Client: The target is a helix-turn-helix transcriptional regulator from Cystobacterineae, possibly just one domain of it, and the binder is a nanobody.

Target sequence: MATRKSPHTHGRSEVRTRKDLAPAIKRELKRLGRRLRELRTERGLSQEEAAEIMGIHPKSMPRLEGGSTNPTVATLVAAAVAFKVPLRDLFPDIEEEVPGK

Starting nanobody: EVQLVESGGGLVQPGGSLRLSCAASGFTFDIFNMSWVRQAPGKGLEWIGRIGPKGGTDYNPSLKSLVTISRDNSKNTLYLQMNSLRAEDTATYYCARGVTSDLNGQGIWGQGTTVTVSS

Here is the predicted structure of the unmutated complex.
């Protein structure tokens, strides 16, 4: 088992980010953040209220909506469950115009 | 087919009390902010208050002593309790989904129920 790891153990199962992906990751986090803001405001919720129904720290919601944090799949599921939408609705179609805002 | 249907309006004497109901259907009621808004004859819309998914409330300060908003998420129903009513409380009362205190936001509105406060 140990022989299947990197010799220096820095290759954990977490994705070690290629630096050429950083702009794309930032872009996708901004798209996700805008979509989360749309879902929240459509429901008339404050960021604190949305964080409460998602079960996350109140400060996490502004960071998610601003695209300044990279959420786990668990956080994405929490959003989908809290807002009562399919998970796919967090990721609208990829076109030159993003649906919503 | 989102619907909000208000009921419980009618004639009430000054000093009286009245409880309005709003039956919601066609959407997931328990995750939406819900509001009450009223419109007196010949006047503009006046926001009464709101209640969030977990029961947190905010009220128009000028009406706070008169009103209590509650919700029963298991029955998809929003309530407005009004007390110590006066003639100036005569209005059509609307249930609304997603409306904020400045009356902005994505608003779905009911048809309204009329309350008349008169001797």
């Amino acid at each position: 088992m140990a022989t299947r790891k990197s010799p220096h153990t820095h290759g954990r199962s977490e994705v070690r980010t290629r630096k050429d992906l950083a702009p794309a990751i930032k872009r996708e986090l901004k798209r996700l953040g805008r979509r989360l803001r749309e879902l929240r405001t459509e429901r008339g919720l404050s960021q604190e209220e949305a964080a409460e129904i998602m079960g996350i720290h109140p400060k996490s919601m502004p960071r998610l909506e601003g695209g300044s944090t990279n959420p786990t799949v668990a956080t994405l599921v929490a959003a989908a469950v809290a807002f009562k939408v399919p998970l796919r609705d967090l990721f609208p179609d990829i076109e030159e115009e993003v649906p919503g805002k | 087919e989102v619907q909000l249907v208000e009921s419980g309006g009618g004639l009430v004497q000054p000093g009286g009390s009245l409880r309005l109901s709003c039956a919601a259907s066609g959407f997931t009621f328990d995750i939406f902010n819900m509001s009450w808004v009223r419109q007196a004859p010949g006047k503009g819309l006046e926001w009464i208050g709101r209640i969030g998914p977990k029961g947190g409330t905010d009220y128009n300060p000028s009406l706070k002593s008169l009103v209590t908003i509650s919700r029963d998420n298991s029955k998809n129903t929003l309530y407005l309790q009004m007390n110590s009513l006066r003639a100036e409380d005569t209005a059509t009362y609307y249930c609304a989904r997603g409306v904020t205190s400045d009356l902005n936001g994505q608003g779905i509105w009911g048809q309204g129920t009329t309350v008349t406060v008169s001797s």

Where do they meet?

Consultant: At the target's G44–S46 loop, its flanking helices, and nearby F83 and K84. Numbering runs sequentially along each chain, without an antibody scheme. Every structure here, and every gain, loss or lack of effect, is computed rather than measured.

Client: Would P53W with K54H disrupt binding to the target?

Consultant: Yes, predicted binding drops. In the binder's CDR2, P53 rests on target L45, and K54 lies against target E52 and I53. The mutant cannot be placed reliably. The larger rings may fit poorly, but neither change can be blamed alone.

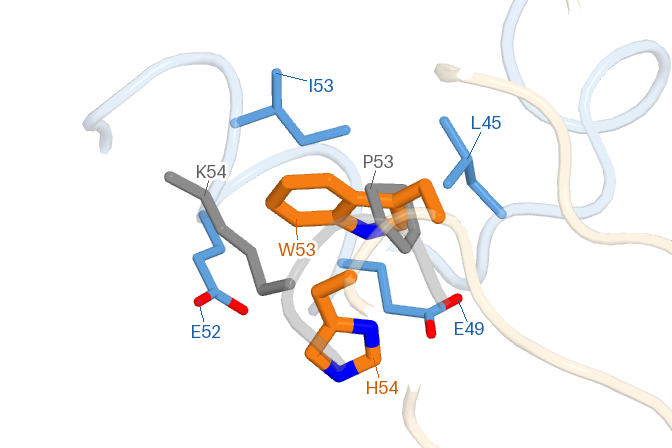
P53W and K54H near target L45, E49, E52 and I53, with old side chains gray, new ones orange and target residues blue. Dashes in these pictures mark polar contacts in a single prediction; a bond that most other predictions lack is treated as absent in the text.

Client: Does the N33W, P53M mutant bind less well than the parent sequence?

Consultant: Yes, it is expected to. N33 in CDR1 makes a backbone-to-backbone hydrogen bond with target R43 and touches G44, while binder P53 meets L45. Enlarging both may crowd this close approach, and no dependable pose emerges.

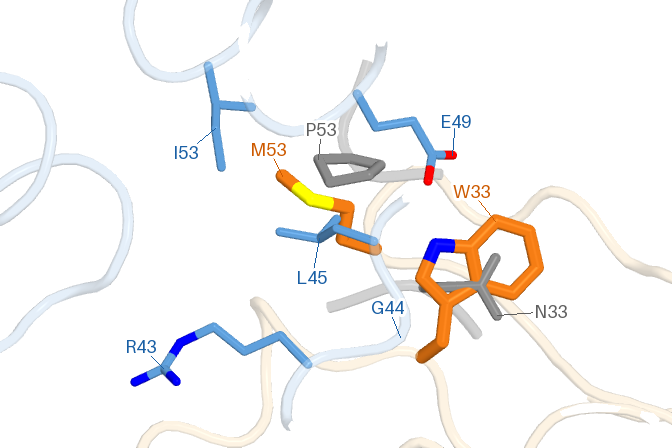
N33W and P53M beside target R43, G44 and L45.

Client: Would N33V hurt how this binder sticks?

Consultant: No, it is predicted to help, and this mutant becomes the parent sequence. Valine keeps the backbone bond to target R43 and the contact with G44, and adds L45. A compact nonpolar side chain probably suits that leucine better than a polar amide does.

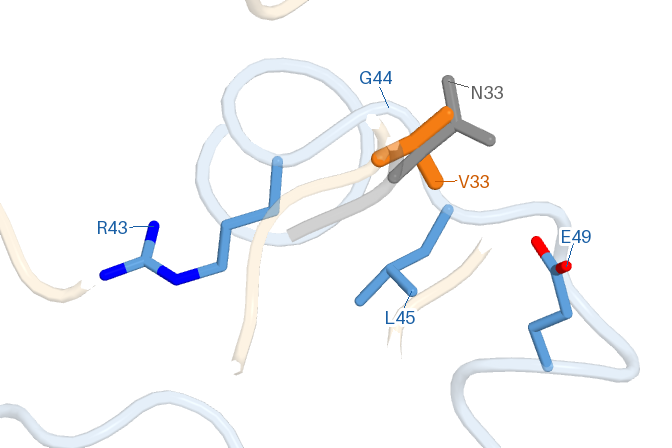
N33V beside target R43, G44 and L45.

Client: Would I31W with P53W disrupt binding?

Consultant: Yes, severely, by the prediction. Binder I31 nestles among target R43, F83 and K84, and binder P53 covers L45. Two tryptophans may be too bulky for these spots, though the mutant's placement is uncertain.

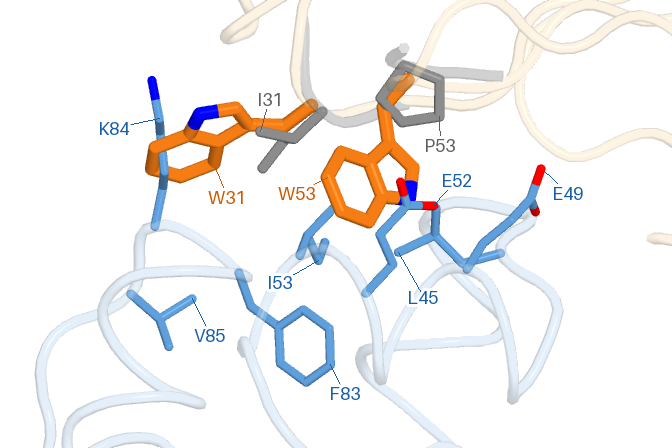
I31W and P53W laid onto the earlier design's pose, near target L45, I53, F83 and K84.

Client: Does the I31L mutant bind less well than the parent sequence?

Consultant: Yes, modelled binding is weaker. Leucine keeps target K84 but loses R43 and F83, and binder T28 also comes away from K84. Since the two side chains match in size, isoleucine's branching near the backbone seems to matter.

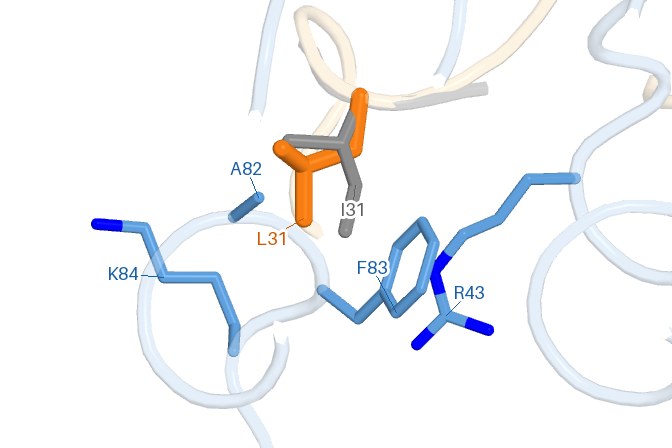
I31L near target R43, F83 and K84.

Client: Would R50G hurt how it sticks?

Consultant: Yes, it's predicted to hurt. R50 in CDR2 forms a salt bridge with target E49, whereas glycine makes no lasting contact. Losing that charge pair is the likely cost.

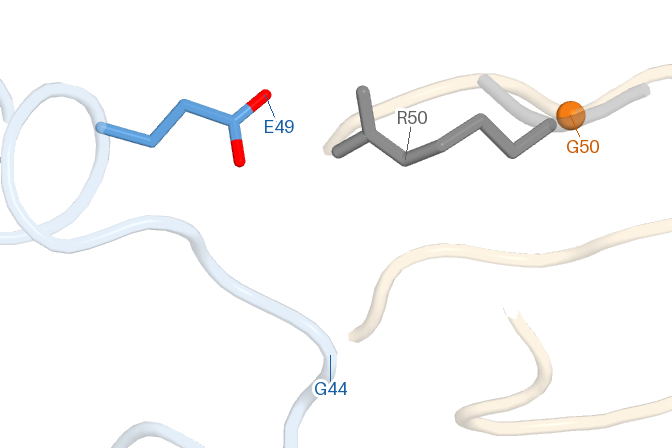
R50G near target G44 and E49.

Client: Would I31E with V33N disrupt binding?

Consultant: Yes, predicted binding falls sharply, with no trustworthy pose. Binder position 33 reverts to the asparagine that lacked the contact with target L45, while position 31 brings a charge to where isoleucine met target F83. Both may sacrifice nonpolar packing.

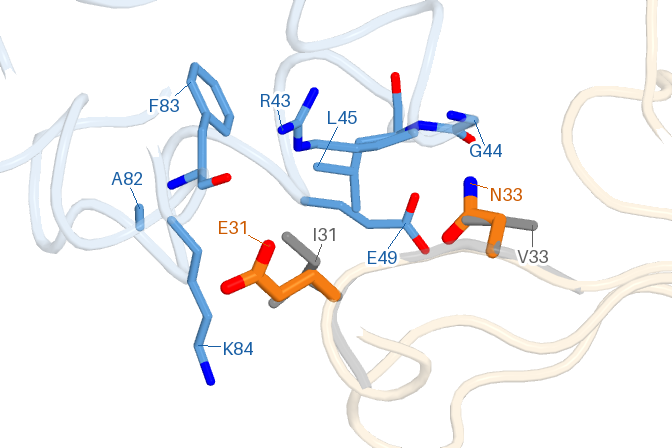
I31E and V33N laid onto the earlier design's pose, near target R43, L45, F83 and K84.

Client: Does the T28A, G56S mutant bind less well than the parent sequence?

Consultant: No, it is predicted to bind better, and both changes carry forward. Binder G56 had no stable contact, but serine hydrogen-bonds to target E49. Binder T28 leaned on target K84, which alanine only grazes. The new bond is a plausible source of the gain, though neither change is seen alone.

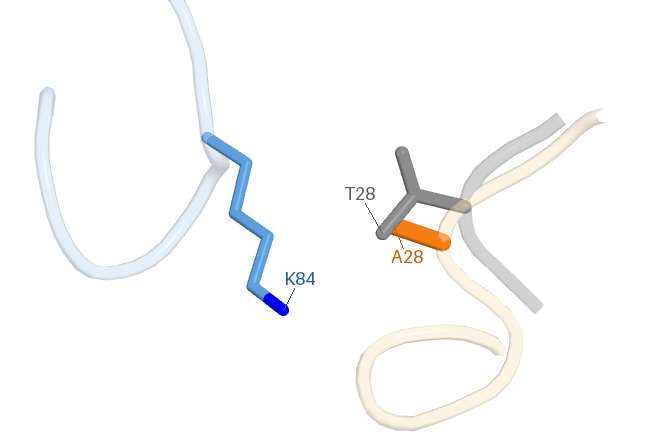
T28A beside target K84.

Client: Would D30S with I31E hurt how it sticks?

Consultant: Yes, it's expected to hurt badly. In the current parent sequence, binder D30 forms a salt bridge with target K84, and I31 sits against F83 and K84. The mutant removes that bridging charge and makes its hydrophobic neighbor acidic, and its placement is unresolved.

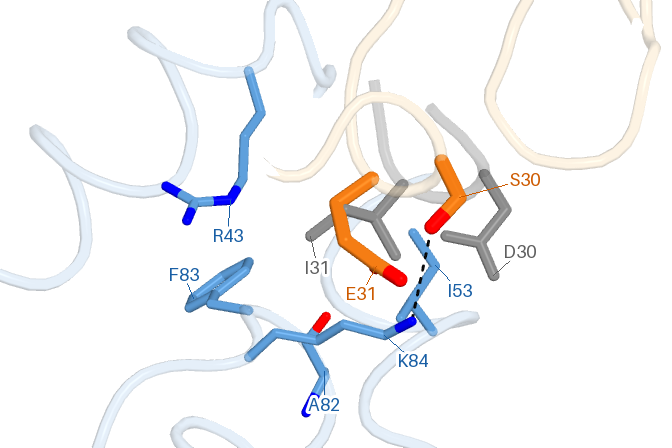
D30S and I31E near target R43, F83 and K84.

Client: Would I31E alone disrupt binding?

Consultant: Yes, the computed loss is large even with D30 intact. No reliable pose replaces isoleucine's contacts with target F83 and K84. Although target R43 and K84 are positive, this spot seems to want a hydrophobic partner for their carbon chains and the F83 ring.

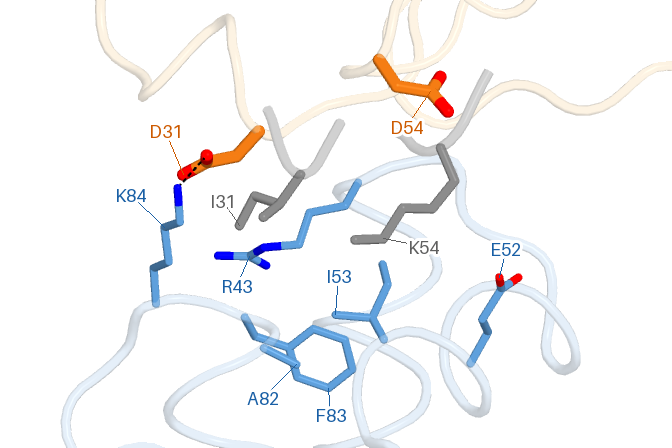
I31D and K54D near target R43, E52, I53, F83 and K84.

Client: Does the I31D, K54D mutant bind less well than the parent sequence?

Consultant: Yes, far less well in the prediction, with no settled pose. Aspartate is probably a poor substitute for isoleucine against target F83. Binder K54 lies along target E52, so reversing its charge may add repulsion.

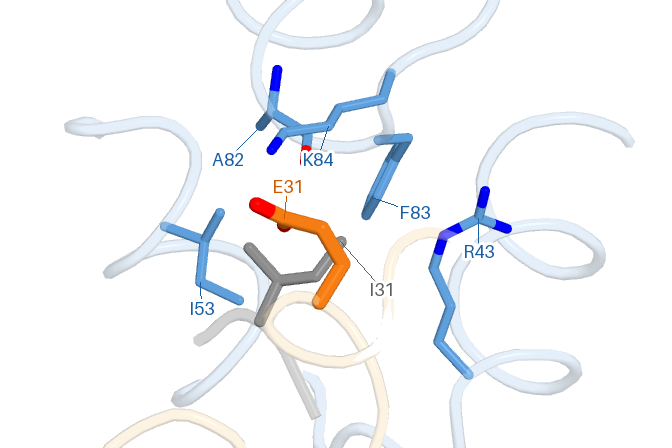
I31E near target R43, F83 and K84.

Client: Would I31W with V33Y hurt how it sticks?

Consultant: Yes, a heavy loss is predicted, and the pose becomes uncertain. Binder I31 fits against target F83 and K84, while V33 sits close enough to bond with the R43 backbone. Large aromatics could push CDR1 away from both places.

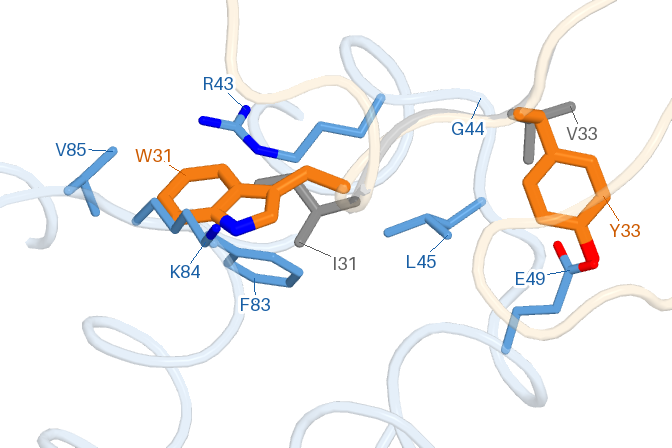
I31W and V33Y laid onto the earlier design's pose, near target R43, G44, L45 and F83.

Client: Would F32Y with G98F disrupt binding?

Consultant: No, predicted binding improves, and both join the parent sequence. In CDR3, G98 had no persistent contact, whereas phenylalanine lies on target G44, whose lack of a side chain can leave room for a ring. Binder F32 touched target E42 and R43; tyrosine keeps only R43. Binder Q106 also gains a hydrogen bond to the E42 backbone, and A28 settles against target K84. The broader interface may explain the gain, which belongs to the pair.

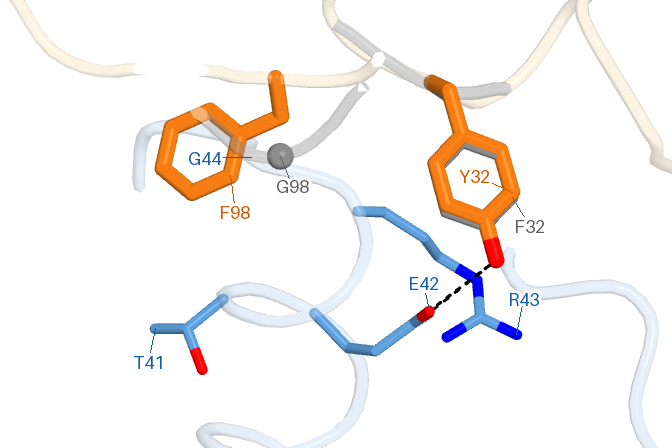
F32Y and G98F near target T41, E42, R43 and G44.

Client: Does the V33H mutant bind less well than the parent sequence?

Consultant: Yes, much less well, as modelled. Histidine keeps valine's contacts and adds hydrogen bonds to target E49 and the G44 backbone. However, binder R50 loses its salt bridge to E49, and K54 trades its packing against target E52 and I53 for a salt bridge with E52. Histidine may unsettle CDR2, though the contacts don't fully explain so large a drop.

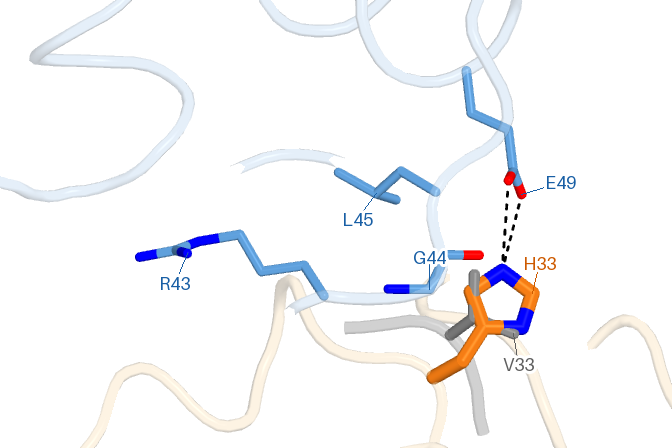
V33H beside target R43, G44, L45 and E49.

Client: Would I31L with K54D hurt how it sticks?

Consultant: Yes, it's predicted to hurt greatly, leaving no clear pose. Leucine alone already loses target R43 and F83. Aspartate also replaces lysine's long reach across target E52 and I53 with a short acid that E52 may repel.

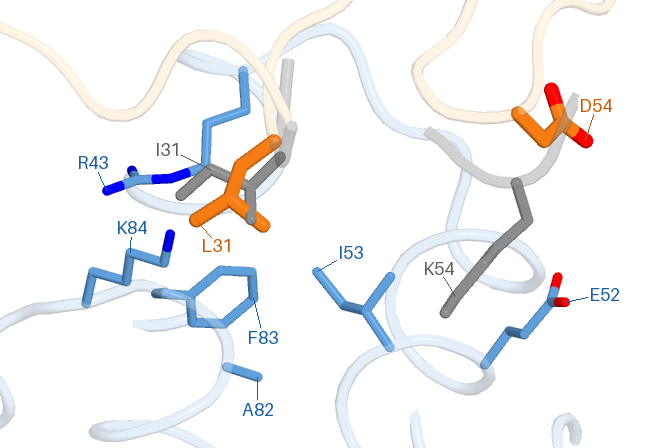
I31L and K54D near target R43, E52, I53 and F83.

Client: Would D30G with P53A disrupt binding?

Consultant: Yes, computed binding is far weaker. Glycine cannot make D30's salt bridge to target K84, and alanine offers target L45 less surface than proline. Both binder loops may also loosen, but the mutant's pose is too uncertain to tell.

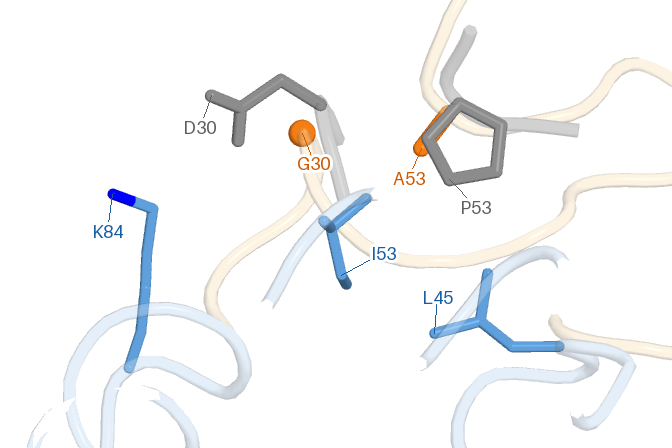
D30G and P53A near target L45, I53 and K84.

Client: Does the I31E, G52Y mutant bind less well than the parent sequence?

Consultant: Yes, a steep decline is expected, with no convincing placement. Binder G52 only brushes target E49, and tyrosine might crowd it. But I31E, at the patch of target R43, F83 and K84, is very damaging alone, so tyrosine's effect is unknown.

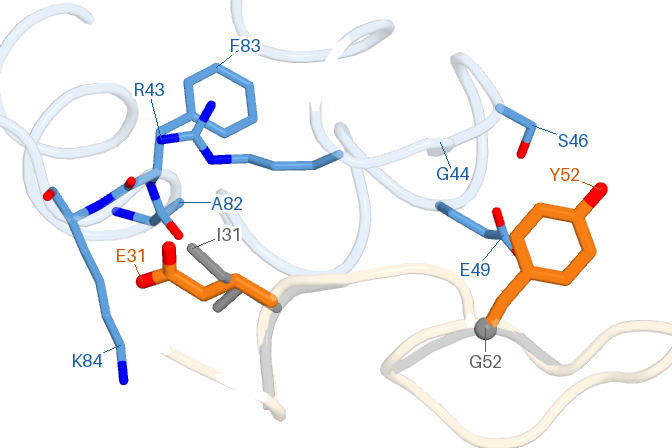
I31E and G52Y laid onto the earlier design's pose, near target R43, E49, F83 and K84.

Client: Which design comes out best overall?

Consultant: The one carrying T28A, F32Y, N33V, G56S and G98F. It is predicted to bind far better than the start, with a confidently modelled interface.

Final nanobody: EVQLVESGGGLVQPGGSLRLSCAASGFAFDIYVMSWVRQAPGKGLEWIGRIGPKGSTDYNPSLKSLVTISRDNSKNTLYLQMNSLRAEDTATYYCARFVTSDLNGQGIWGQGTTVTVSS

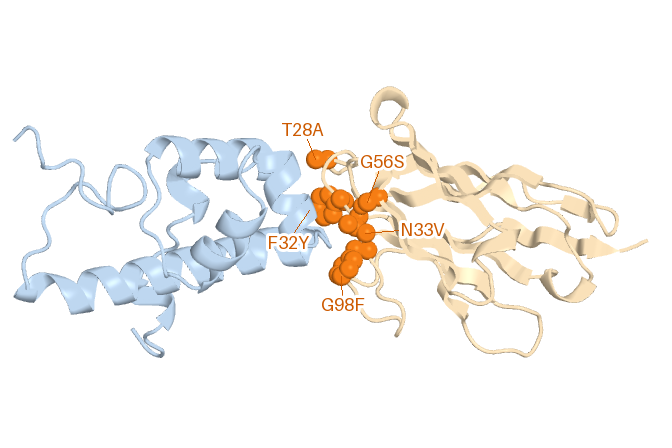
The final complex, with the target pale blue, the binder pale orange and side chains that differ from the start as orange spheres.

Client: So what does this target want from a binder?

Consultant: The predictions favor compact hydrophobic residues at the center: I31 against target R43, F83 and K84, V33 against G44 and L45 with its backbone bonded to R43, and P53 on L45. Around them they favor complementary charges, with binder D30 facing target K84, R50 facing E49, and K54 along E52 and I53. They also favor S56 bonding to target E49 and F98 covering G44, although positions 30, 53, 54, 56 and 98 are judged only from paired changes.

They argue against acids or even leucine at binder position 31, histidine at 33, and removing R50. Combinations with bulky residues at 31, 33 or 53, or an acid at 54, also fare poorly.